Biochemist: The target is nucleoid-associated protein J4F46_00670, possibly just one domain of it: MNRQKRRQAKRQQGKQQSQSQAQAHQPLAMLQKVQEELESLTVEGSAGGGVVKVVITGKQTVESVEIAPEAIEDLEMLQDLITAAVNDGLTKSQELASEKIGALTGGMNIPGLT

The starting antibody Fv, numbered sequentially along each chain, is: VH: DVQLQESGPGLVKPSQSLSLTCSVTGYSVEDLAYWNWIRQFPGNKLEWMGYIRFGDRTKYNPSLKNRVSITRDTSKNQFFLKLNSVTAEDTARYYCTRTFLFKRYWGQGTLVTVSA VL: DIVMTQSQKFMSTSVGDRVSITCKASQNRKIIVAWYQQKPGQSPKLLIYSVSKRYTGVPDRFTGSGSGTDFTLTINNMKSEDLADYFCQQSSKGPFTFGAGTKLELK

A model of the two together, with the target as the first chain:
């Protein structure tokens, strides 16, 4: 008789701890899913009317660079164009991430997320 | 409607400084371009003097180093040439130009005479 | 500095002729050359960039060629409106120097 009651109490305690840990982890799991989604989403940065284009993920990783052939003959201008295109793409990537996180949180400010 | 227009004194005395202004419409002087000064001497020889570009970076013809400076005022959408210690050999038509890759825009030029 | 030499100051020609204007660079490196046309009272106008590429609106009769130190602007089927001064410019390394020019004249 005492052995069975002790086993039932142990099972109930394990279920209650499992539910409390699941409820505490739900906001983290949603943020992790948004972060994974951002890795697959892209924006395009550009400069010089499209002379340099970069594709940047929502996680601010550069995926590709396209350079018009006429730009490769002028190294100084090309460096300026690349810098401007990357910065344009990074700004758009940050805006994309803010939009996705803001939509998920309903506008709540989550520390350390932005 | 890109337009570059040179302005400044047409007569400068030897040993003084020549100062010219380029007024720009249709583009910002902050744009990714080279903003050049080029002069044409009597007898038609052309000389690139220097440029200012993005980030206020400049490059000058070494034959003019120590005498030339190029600056800009983004609030007025203008860029400037200053040439110090002028002599009669600096008498020329001065052009301001915009270079972006294969595109070229030239002002009409302004004649500057250096004479006592 | 890279000196650009146009050895002919004047060239006499006739309408319909094929005209070749030469430009030599003083250094053997990757030289990128532009060609300009200038008519009296006007600013120079770009004809050719990157050695051989025609600028927008430039007629097909203008061709650029060359490599190493030797560059040529060729006018096929010369027309009276082509009478002008012609300048080469290198754009590879500062200072971006010009040739002294070649004036194209009627015979």
């Amino acid at each position: 008789m005492n052995r069975q009651k002790r086993r039932q109490a142990k099972r109930q305690q394990g279920k209650q701890q499992s539910q409390s840990q699941a409820q505490a982890h739900q906001p983290l799991a949603m943020l992790q899913k948004v972060q994974e989604e951002l890795e697959s989403l892209t924006v395009e940065g550009s400069a010089g009317g499209g002379v340099v284009k970069v594709v940047i993920t929502g996680k601010q990783t550069v995926e590709s660079v396209e350079i018009a052939p006429e730009a490769i003959e002028d190294l100084e201008m090309l460096q300026d164009l690349i810098t401007a295109a990357v910065n344009d793409g990074l700004t758009k990537s940050q805006e994309l991430a803010s939009e996705k996180i803001g939509a998920l949180t309903g506008g709540m400010n989550i520390p350390g997320l932005t | 409607d890109v337009q570059l227009q040179e302005s400044g004194p047409g007569l400068v005395k030897p040993s003084q400084s020549l100062s010219l202004t380029c007024s720009v419409t249709g583009y910002s002087v902050e744009d990714l371009a080279y903003w050049n000064w080029i002069r044409q001497f009597p007898g038609n020889k052309l000389e690139w003097m220097g440029y200012i570009r993005f980030g206020d970076r400049t490059k000058y013809n070494p034959s003019l180093k120590n005498r030339v400076s190029i600056t800009r005022d983004t609030s007025k959408n203008q860029f400037f040439l200053k040439l110090n210690s002028v002599t009669a050999e600096d008498t020329a038509r001065y052009y301001c130009t915009r270079t972006f890759l294969f595109k070229r825009y030239w002002g009409q030029g302004t004649l500057v005479t250096v004479s006592a | 500095d890279i000196v650009m030499t146009q050895s002919q100051k004047f060239m006499s020609t006739s309408v319909g002729d094929r005209v070749s204007i030469t430009c030599k660079a003083s250094q053997n490196r990757k030289i990128i050359v532009a060609w300009y046309q200038q008519k009296p009272g006007q600013s120079p106008k770009l004809l050719i960039y990157s050695v051989s590429k025609r600028y927008t609106g430039v007629p097909d009769r203008f061709t650029g060629s060359g490599s190493g130190t030797d560059f040529t602007l060729t006018i096929n089927n010369m027309k009276s409106e082509d009478l002008a001064d012609y300048f080469c410019q290198q754009s590879s390394k500062g200072p971006f120097t010009f040739g002294a020019g070649t004036k194209l004249e009627l015979k």

Structural biologist: All structures and effects here are computed, not measured, with each outcome drawn from comparing predicted interfaces.

Biochemist: What does VH K59R do in CDR-H2?

Structural biologist: It is predicted to be tolerated, with no real change. Lysine forms a salt bridge with target E76, whereas arginine finds no lasting partner, and VH Y34 loses its hydrogen bond to the target's M77 backbone. Those losses don't explain the tie. The starting design remains the template.

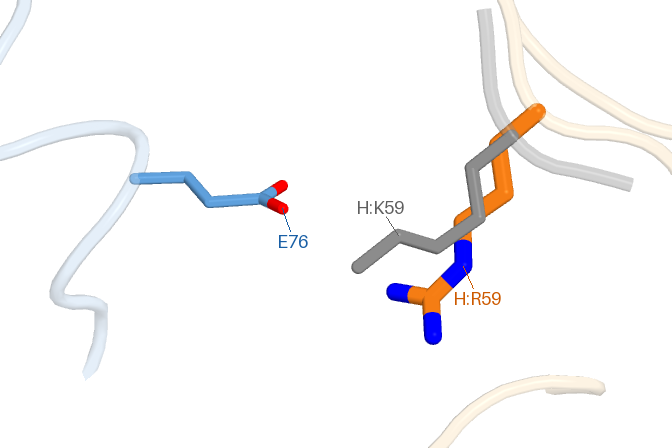
VH K59R beside target E76, with the old side chain gray, the new one orange and the target blue. Throughout, dashed lines are the polar contacts of just the one model drawn; the text goes by what most predictions agree on, which may be fewer bonds.

Biochemist: And VH K103P, in CDR-H3?

Structural biologist: That swap is predicted to be damaging. The lysine has no stable target contact, yet with proline the complex cannot be modelled reliably. Proline restricts the backbone and may distort the neighboring stretch, VH F100 to F102, which does touch the target.

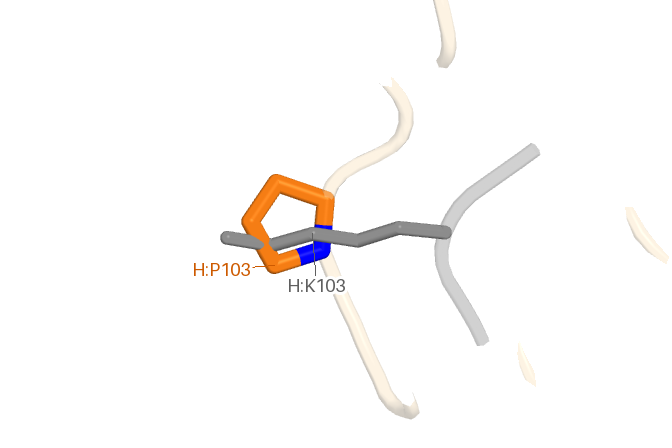
VH K103P, with no target residue close enough to show.

Biochemist: What about VH L101V, in that stretch?

Structural biologist: It is inferior by the score. Leucine rests against target V51. Valine keeps that contact and adds target E70, but VH F54 comes away from target D80. The shorter, branched side chain may seat the antibody differently.

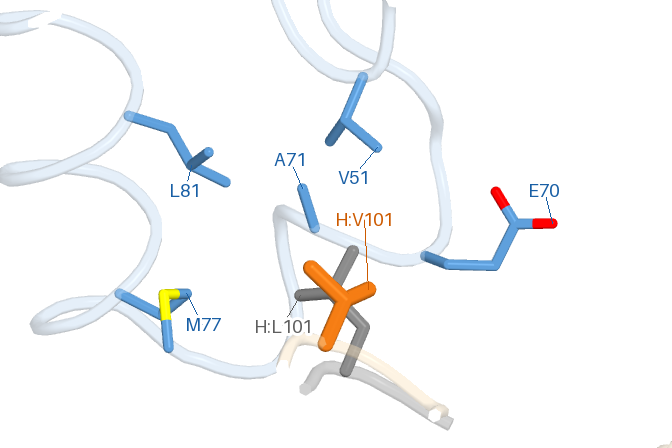
VH L101V near target V51, E70, A71, M77 and L81.

Biochemist: And a larger residue, VH L101W?

Structural biologist: Tryptophan is predicted to be very harmful. No dependable binding geometry emerges, so I can only infer that its double ring is too bulky for leucine's place against target V51.

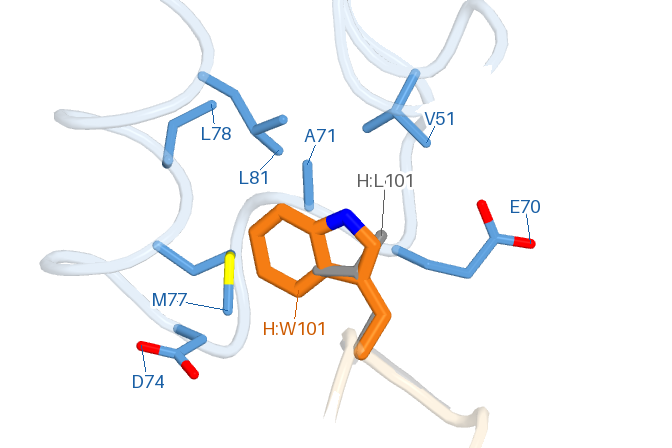
VH L101W among target residues including V51, A71, M77 and L81.

Biochemist: How does VH F100W fare next door?

Structural biologist: It is predicted to be damaging. Phenylalanine lies against target M77 and L81, a hydrophobic patch on a helix. With tryptophan the placement of the antibody becomes uncertain, perhaps because the larger ring doesn't fit there.

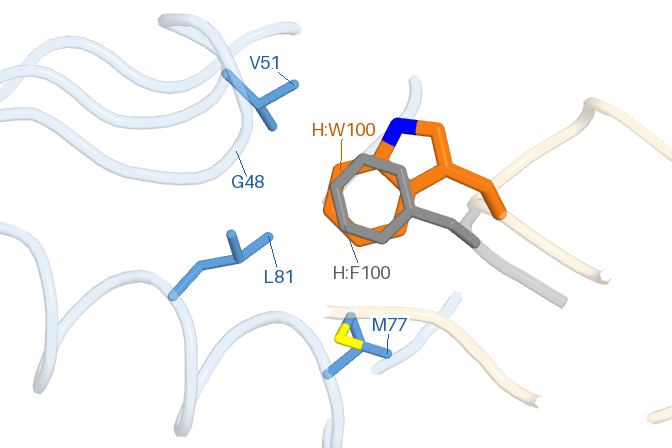
VH F100W with target G48, V51, M77 and L81.

Biochemist: What happens with VL G94K, in CDR-L3?

Structural biologist: This one is predicted to be advantageous. Glycine makes no persistent contact, while lysine reaches target E76 and forms a salt bridge. A long, positive side chain suits this acidic surface, where VH K59 and Y51 already engage the same glutamate. This variant becomes the template.

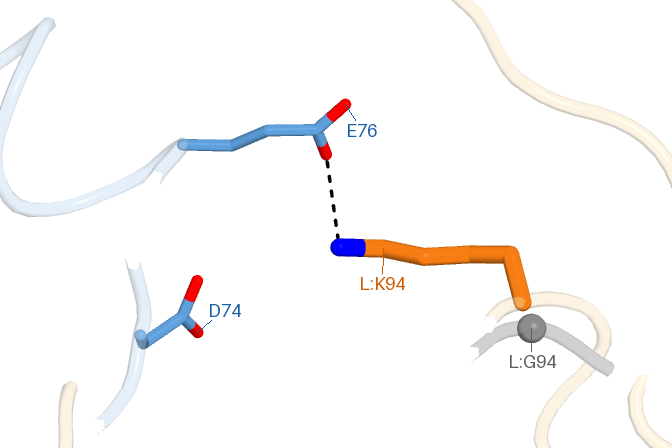
VL G94K near target D74 and E76.

Biochemist: On that template, what does VH F100Y do?

Structural biologist: It is inferior by the score. Phenylalanine now touches target G48, M77 and L81. Tyrosine keeps M77 and hydrogen-bonds to the G48 backbone, but gives up L81. The new polar bond apparently doesn't repay the lost hydrophobic contact.

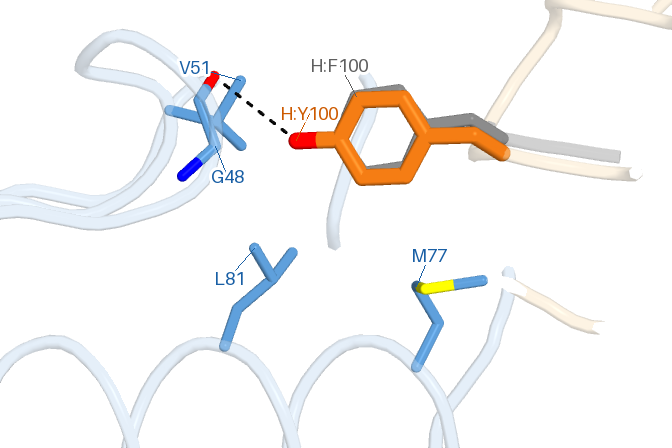
VH F100Y with target G48, V51, M77 and L81.

Biochemist: And VH F100V?

Structural biologist: The predicted damage is severe, and no trustworthy arrangement of the complex appears. Valine is hydrophobic, but probably too short to span target G48, M77 and L81 as the ring does.

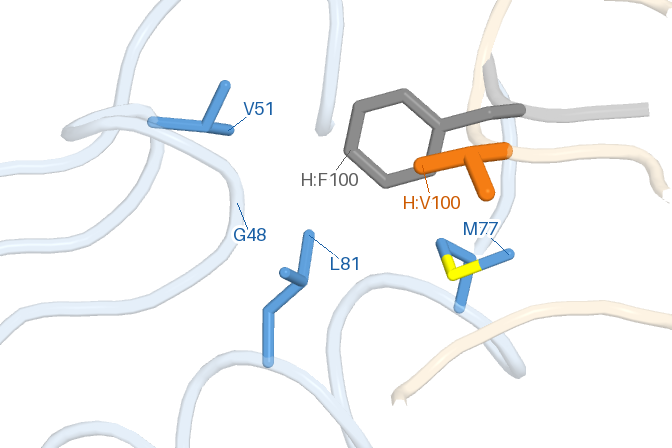
VH F100V with target G48, V51, M77 and L81.

Biochemist: What about a charge, VH L101R?

Structural biologist: It is far inferior by the score. In this template leucine touches target V51, E70, A71 and M77. Arginine keeps V51 and forms a salt bridge with E70, while VH R53 gains one with target E76. However, the A71 and M77 contacts go, and VH F102 lifts off target E70 and E73. The close fit of this loop seems to matter more than extra charge pairs.

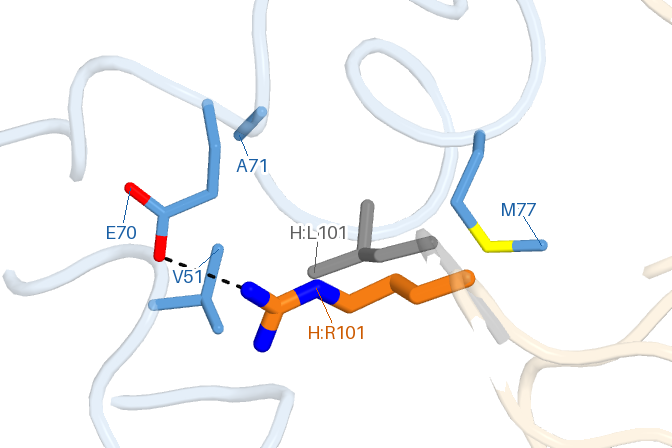
VH L101R with target V51, E70, A71 and M77.

Biochemist: How does VH F100W behave with VL K94 present?

Structural biologist: It is predicted to be strongly harmful. Phenylalanine's contacts with target G48, M77 and L81 give way to an uncertain complex, so the added lysine doesn't rescue the larger ring.

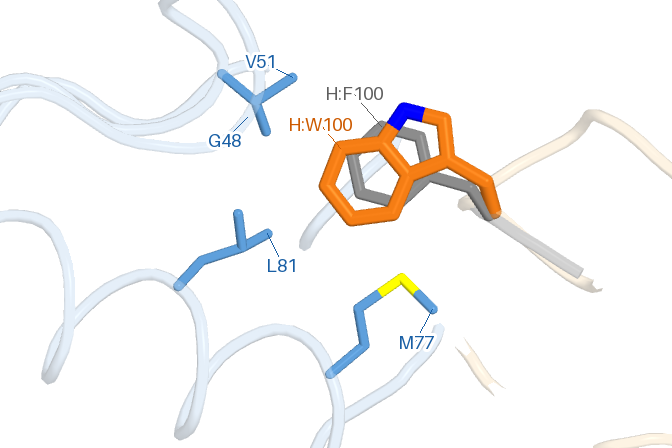
VH F100W with target G48, V51, M77 and L81.

Biochemist: And VH F100P?

Structural biologist: Proline is predicted to be highly damaging, leaving no credible docking. It removes the ring that covers target M77 and L81, and may also bend CDR-H3 out of shape.

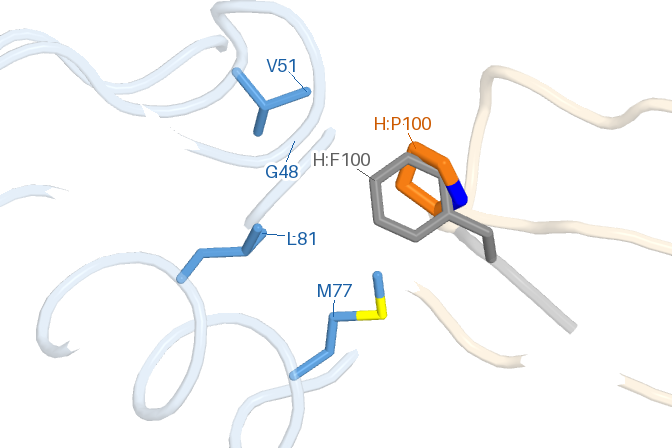
VH F100P with target G48, V51, M77 and L81.

Biochemist: What of VH F100K?

Structural biologist: By the score it is much inferior, again without a reliable complex. Although the target is acidic nearby, phenylalanine's partners are G48, M77 and L81, none of which can offset a positive charge.

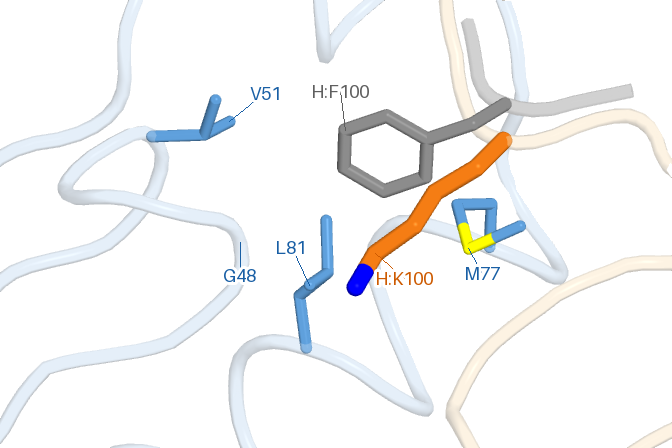
VH F100K with target G48, V51, M77 and L81.

Biochemist: What does VL K94Y change?

Structural biologist: The swap is predicted to be harmful. Tyrosine still reaches target E76, but with a neutral hydrogen bond replacing the salt bridge. That suggests the charge matters as well as the reach, so lysine stays.

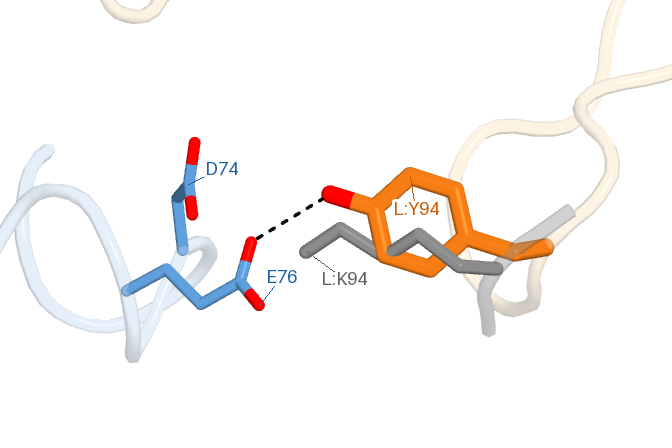
VL K94Y near target D74 and E76.

Biochemist: And VH L101F?

Structural biologist: It is inferior to the template by the score. The ring keeps target V51, A71 and M77, trades E70 for D74 and L81, and VH F100 gains target V51. Meanwhile VH K59 loses its salt bridge to target E76, and VH F102 leaves target E70 and E73. Accommodating the ring seems to cost contacts elsewhere.

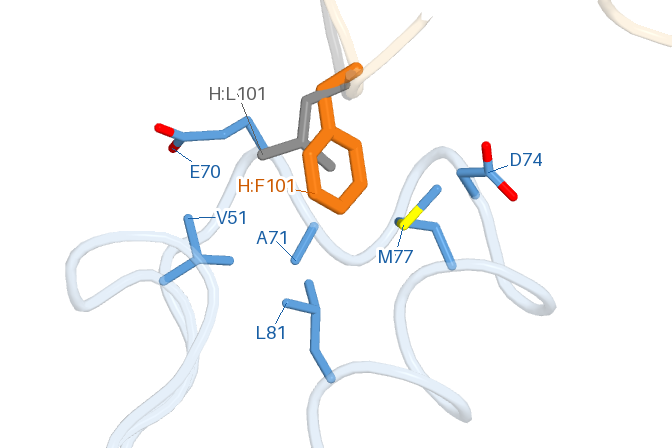
VH L101F with target V51, E70, A71, D74, M77 and L81.

Biochemist: How about VH G55L, in CDR-H2?

Structural biologist: It is predicted to be helpful, and joins VL K94 in the template. Neither glycine nor leucine holds a consistent target contact, so the contacts don't explain the gain. Leucine might steady the loop carrying VH R53 and F54, but that is conjecture.

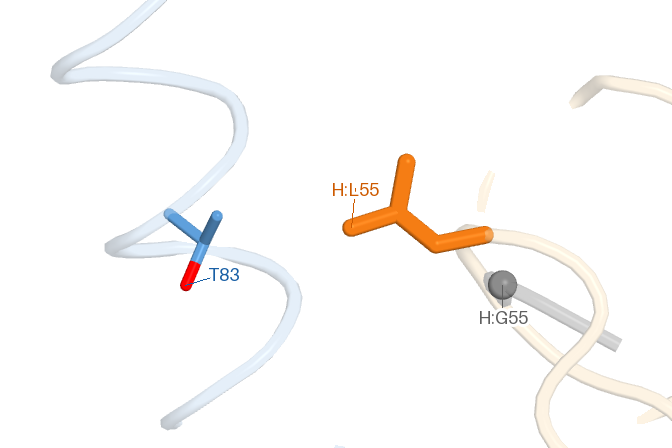
VH G55L near target T83.

Biochemist: What does VH L32V do in CDR-H1?

Structural biologist: This variant is superior by the score and becomes the template. Both leucine and valine sit against target D80 and L81, so the partners give no explanation. The more compact side chain may simply fit the helix better.

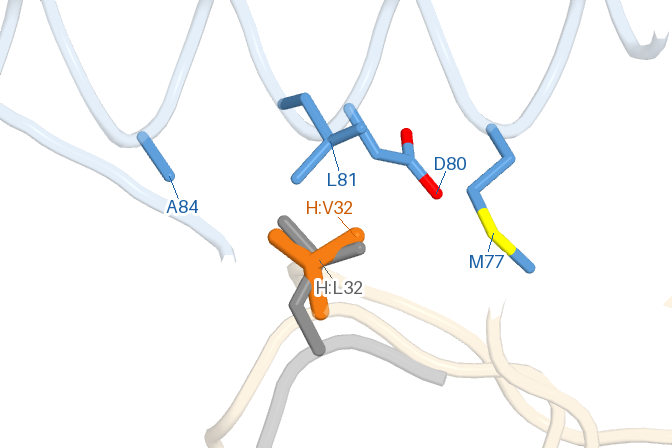
VH L32V with target M77, D80, L81 and A84.

Biochemist: And VL F96Y, in CDR-L3?

Structural biologist: It is predicted to be harmless, with no clear gain. Phenylalanine has no regular target contact, and tyrosine only grazes target D74, apparently too lightly to matter. The template keeps phenylalanine.

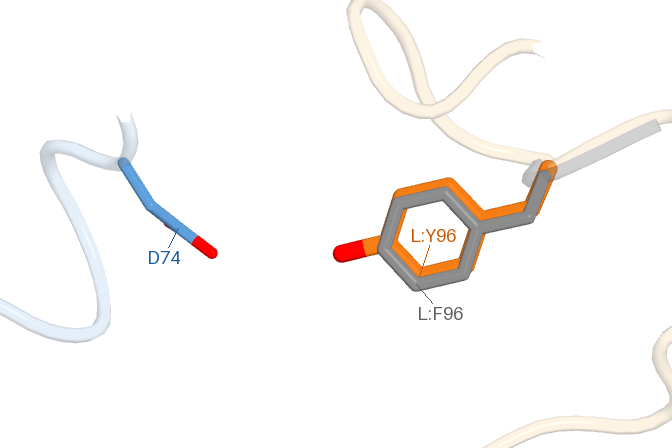
VL F96Y near target D74.

Biochemist: Which design comes out best overall?

Structural biologist: The one carrying VL G94K + VH G55L + VH L32V. It is far superior to the start by the score, and its interface is modelled with confidence: VH: DVQLQESGPGLVKPSQSLSLTCSVTGYSVEDVAYWNWIRQFPGNKLEWMGYIRFLDRTKYNPSLKNRVSITRDTSKNQFFLKLNSVTAEDTARYYCTRTFLFKRYWGQGTLVTVSA VL: DIVMTQSQKFMSTSVGDRVSITCKASQNRKIIVAWYQQKPGQSPKLLIYSVSKRYTGVPDRFTGSGSGTDFTLTINNMKSEDLADYFCQQSSKKPFTFGAGTKLELK

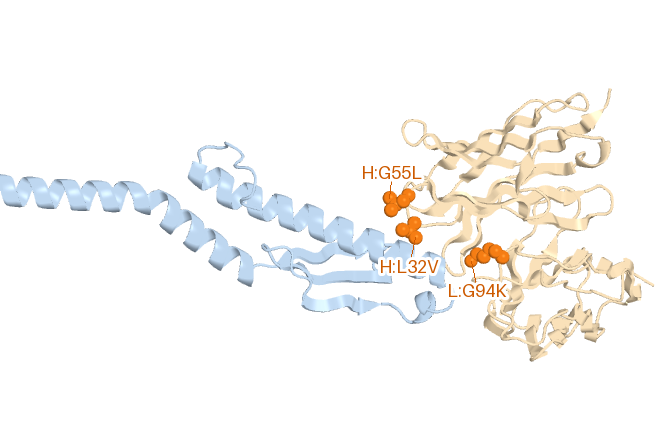
The whole final complex, with the target pale blue, the binder pale orange and side chains that differ from the start as orange spheres.

Biochemist: So what does this target want from a binder?

Structural biologist: The predictions favor a closely fitted hydrophobic center with polar partners for the acidic residues around it. At the center, VH F100 covers target G48, V51, M77 and L81, and VH L101 meets target V51, A71 and M77. Phenylalanine and leucine, respectively, outrank every replacement tried. Compact VH V32 suits target D80 and L81, and leucine is preferred over glycine at VH 55, for unclear reasons.

Around that center, the predictions favor positive charge at VL 94, which joins VH K59 and Y51 at target E76, though arginine is tolerated at VH 59. Other contacts persist without having been tested by swaps. VH R53 pairs with target D80, VH Y34 hydrogen-bonds to target D74 and the M77 backbone, and VL S50 to target E73. VH F54 lies along target D80, T83 and A84, while VH F102 covers target E70 and E73, the latter alongside VL I32.

The predictions argue against larger, smaller or charged side chains at VH 100 and 101, a hydroxyl on the VH 100 ring, and proline at VH 100 or 103. They also disfavor swaps that gain a local contact while pulling VH F54 or F102 off the target.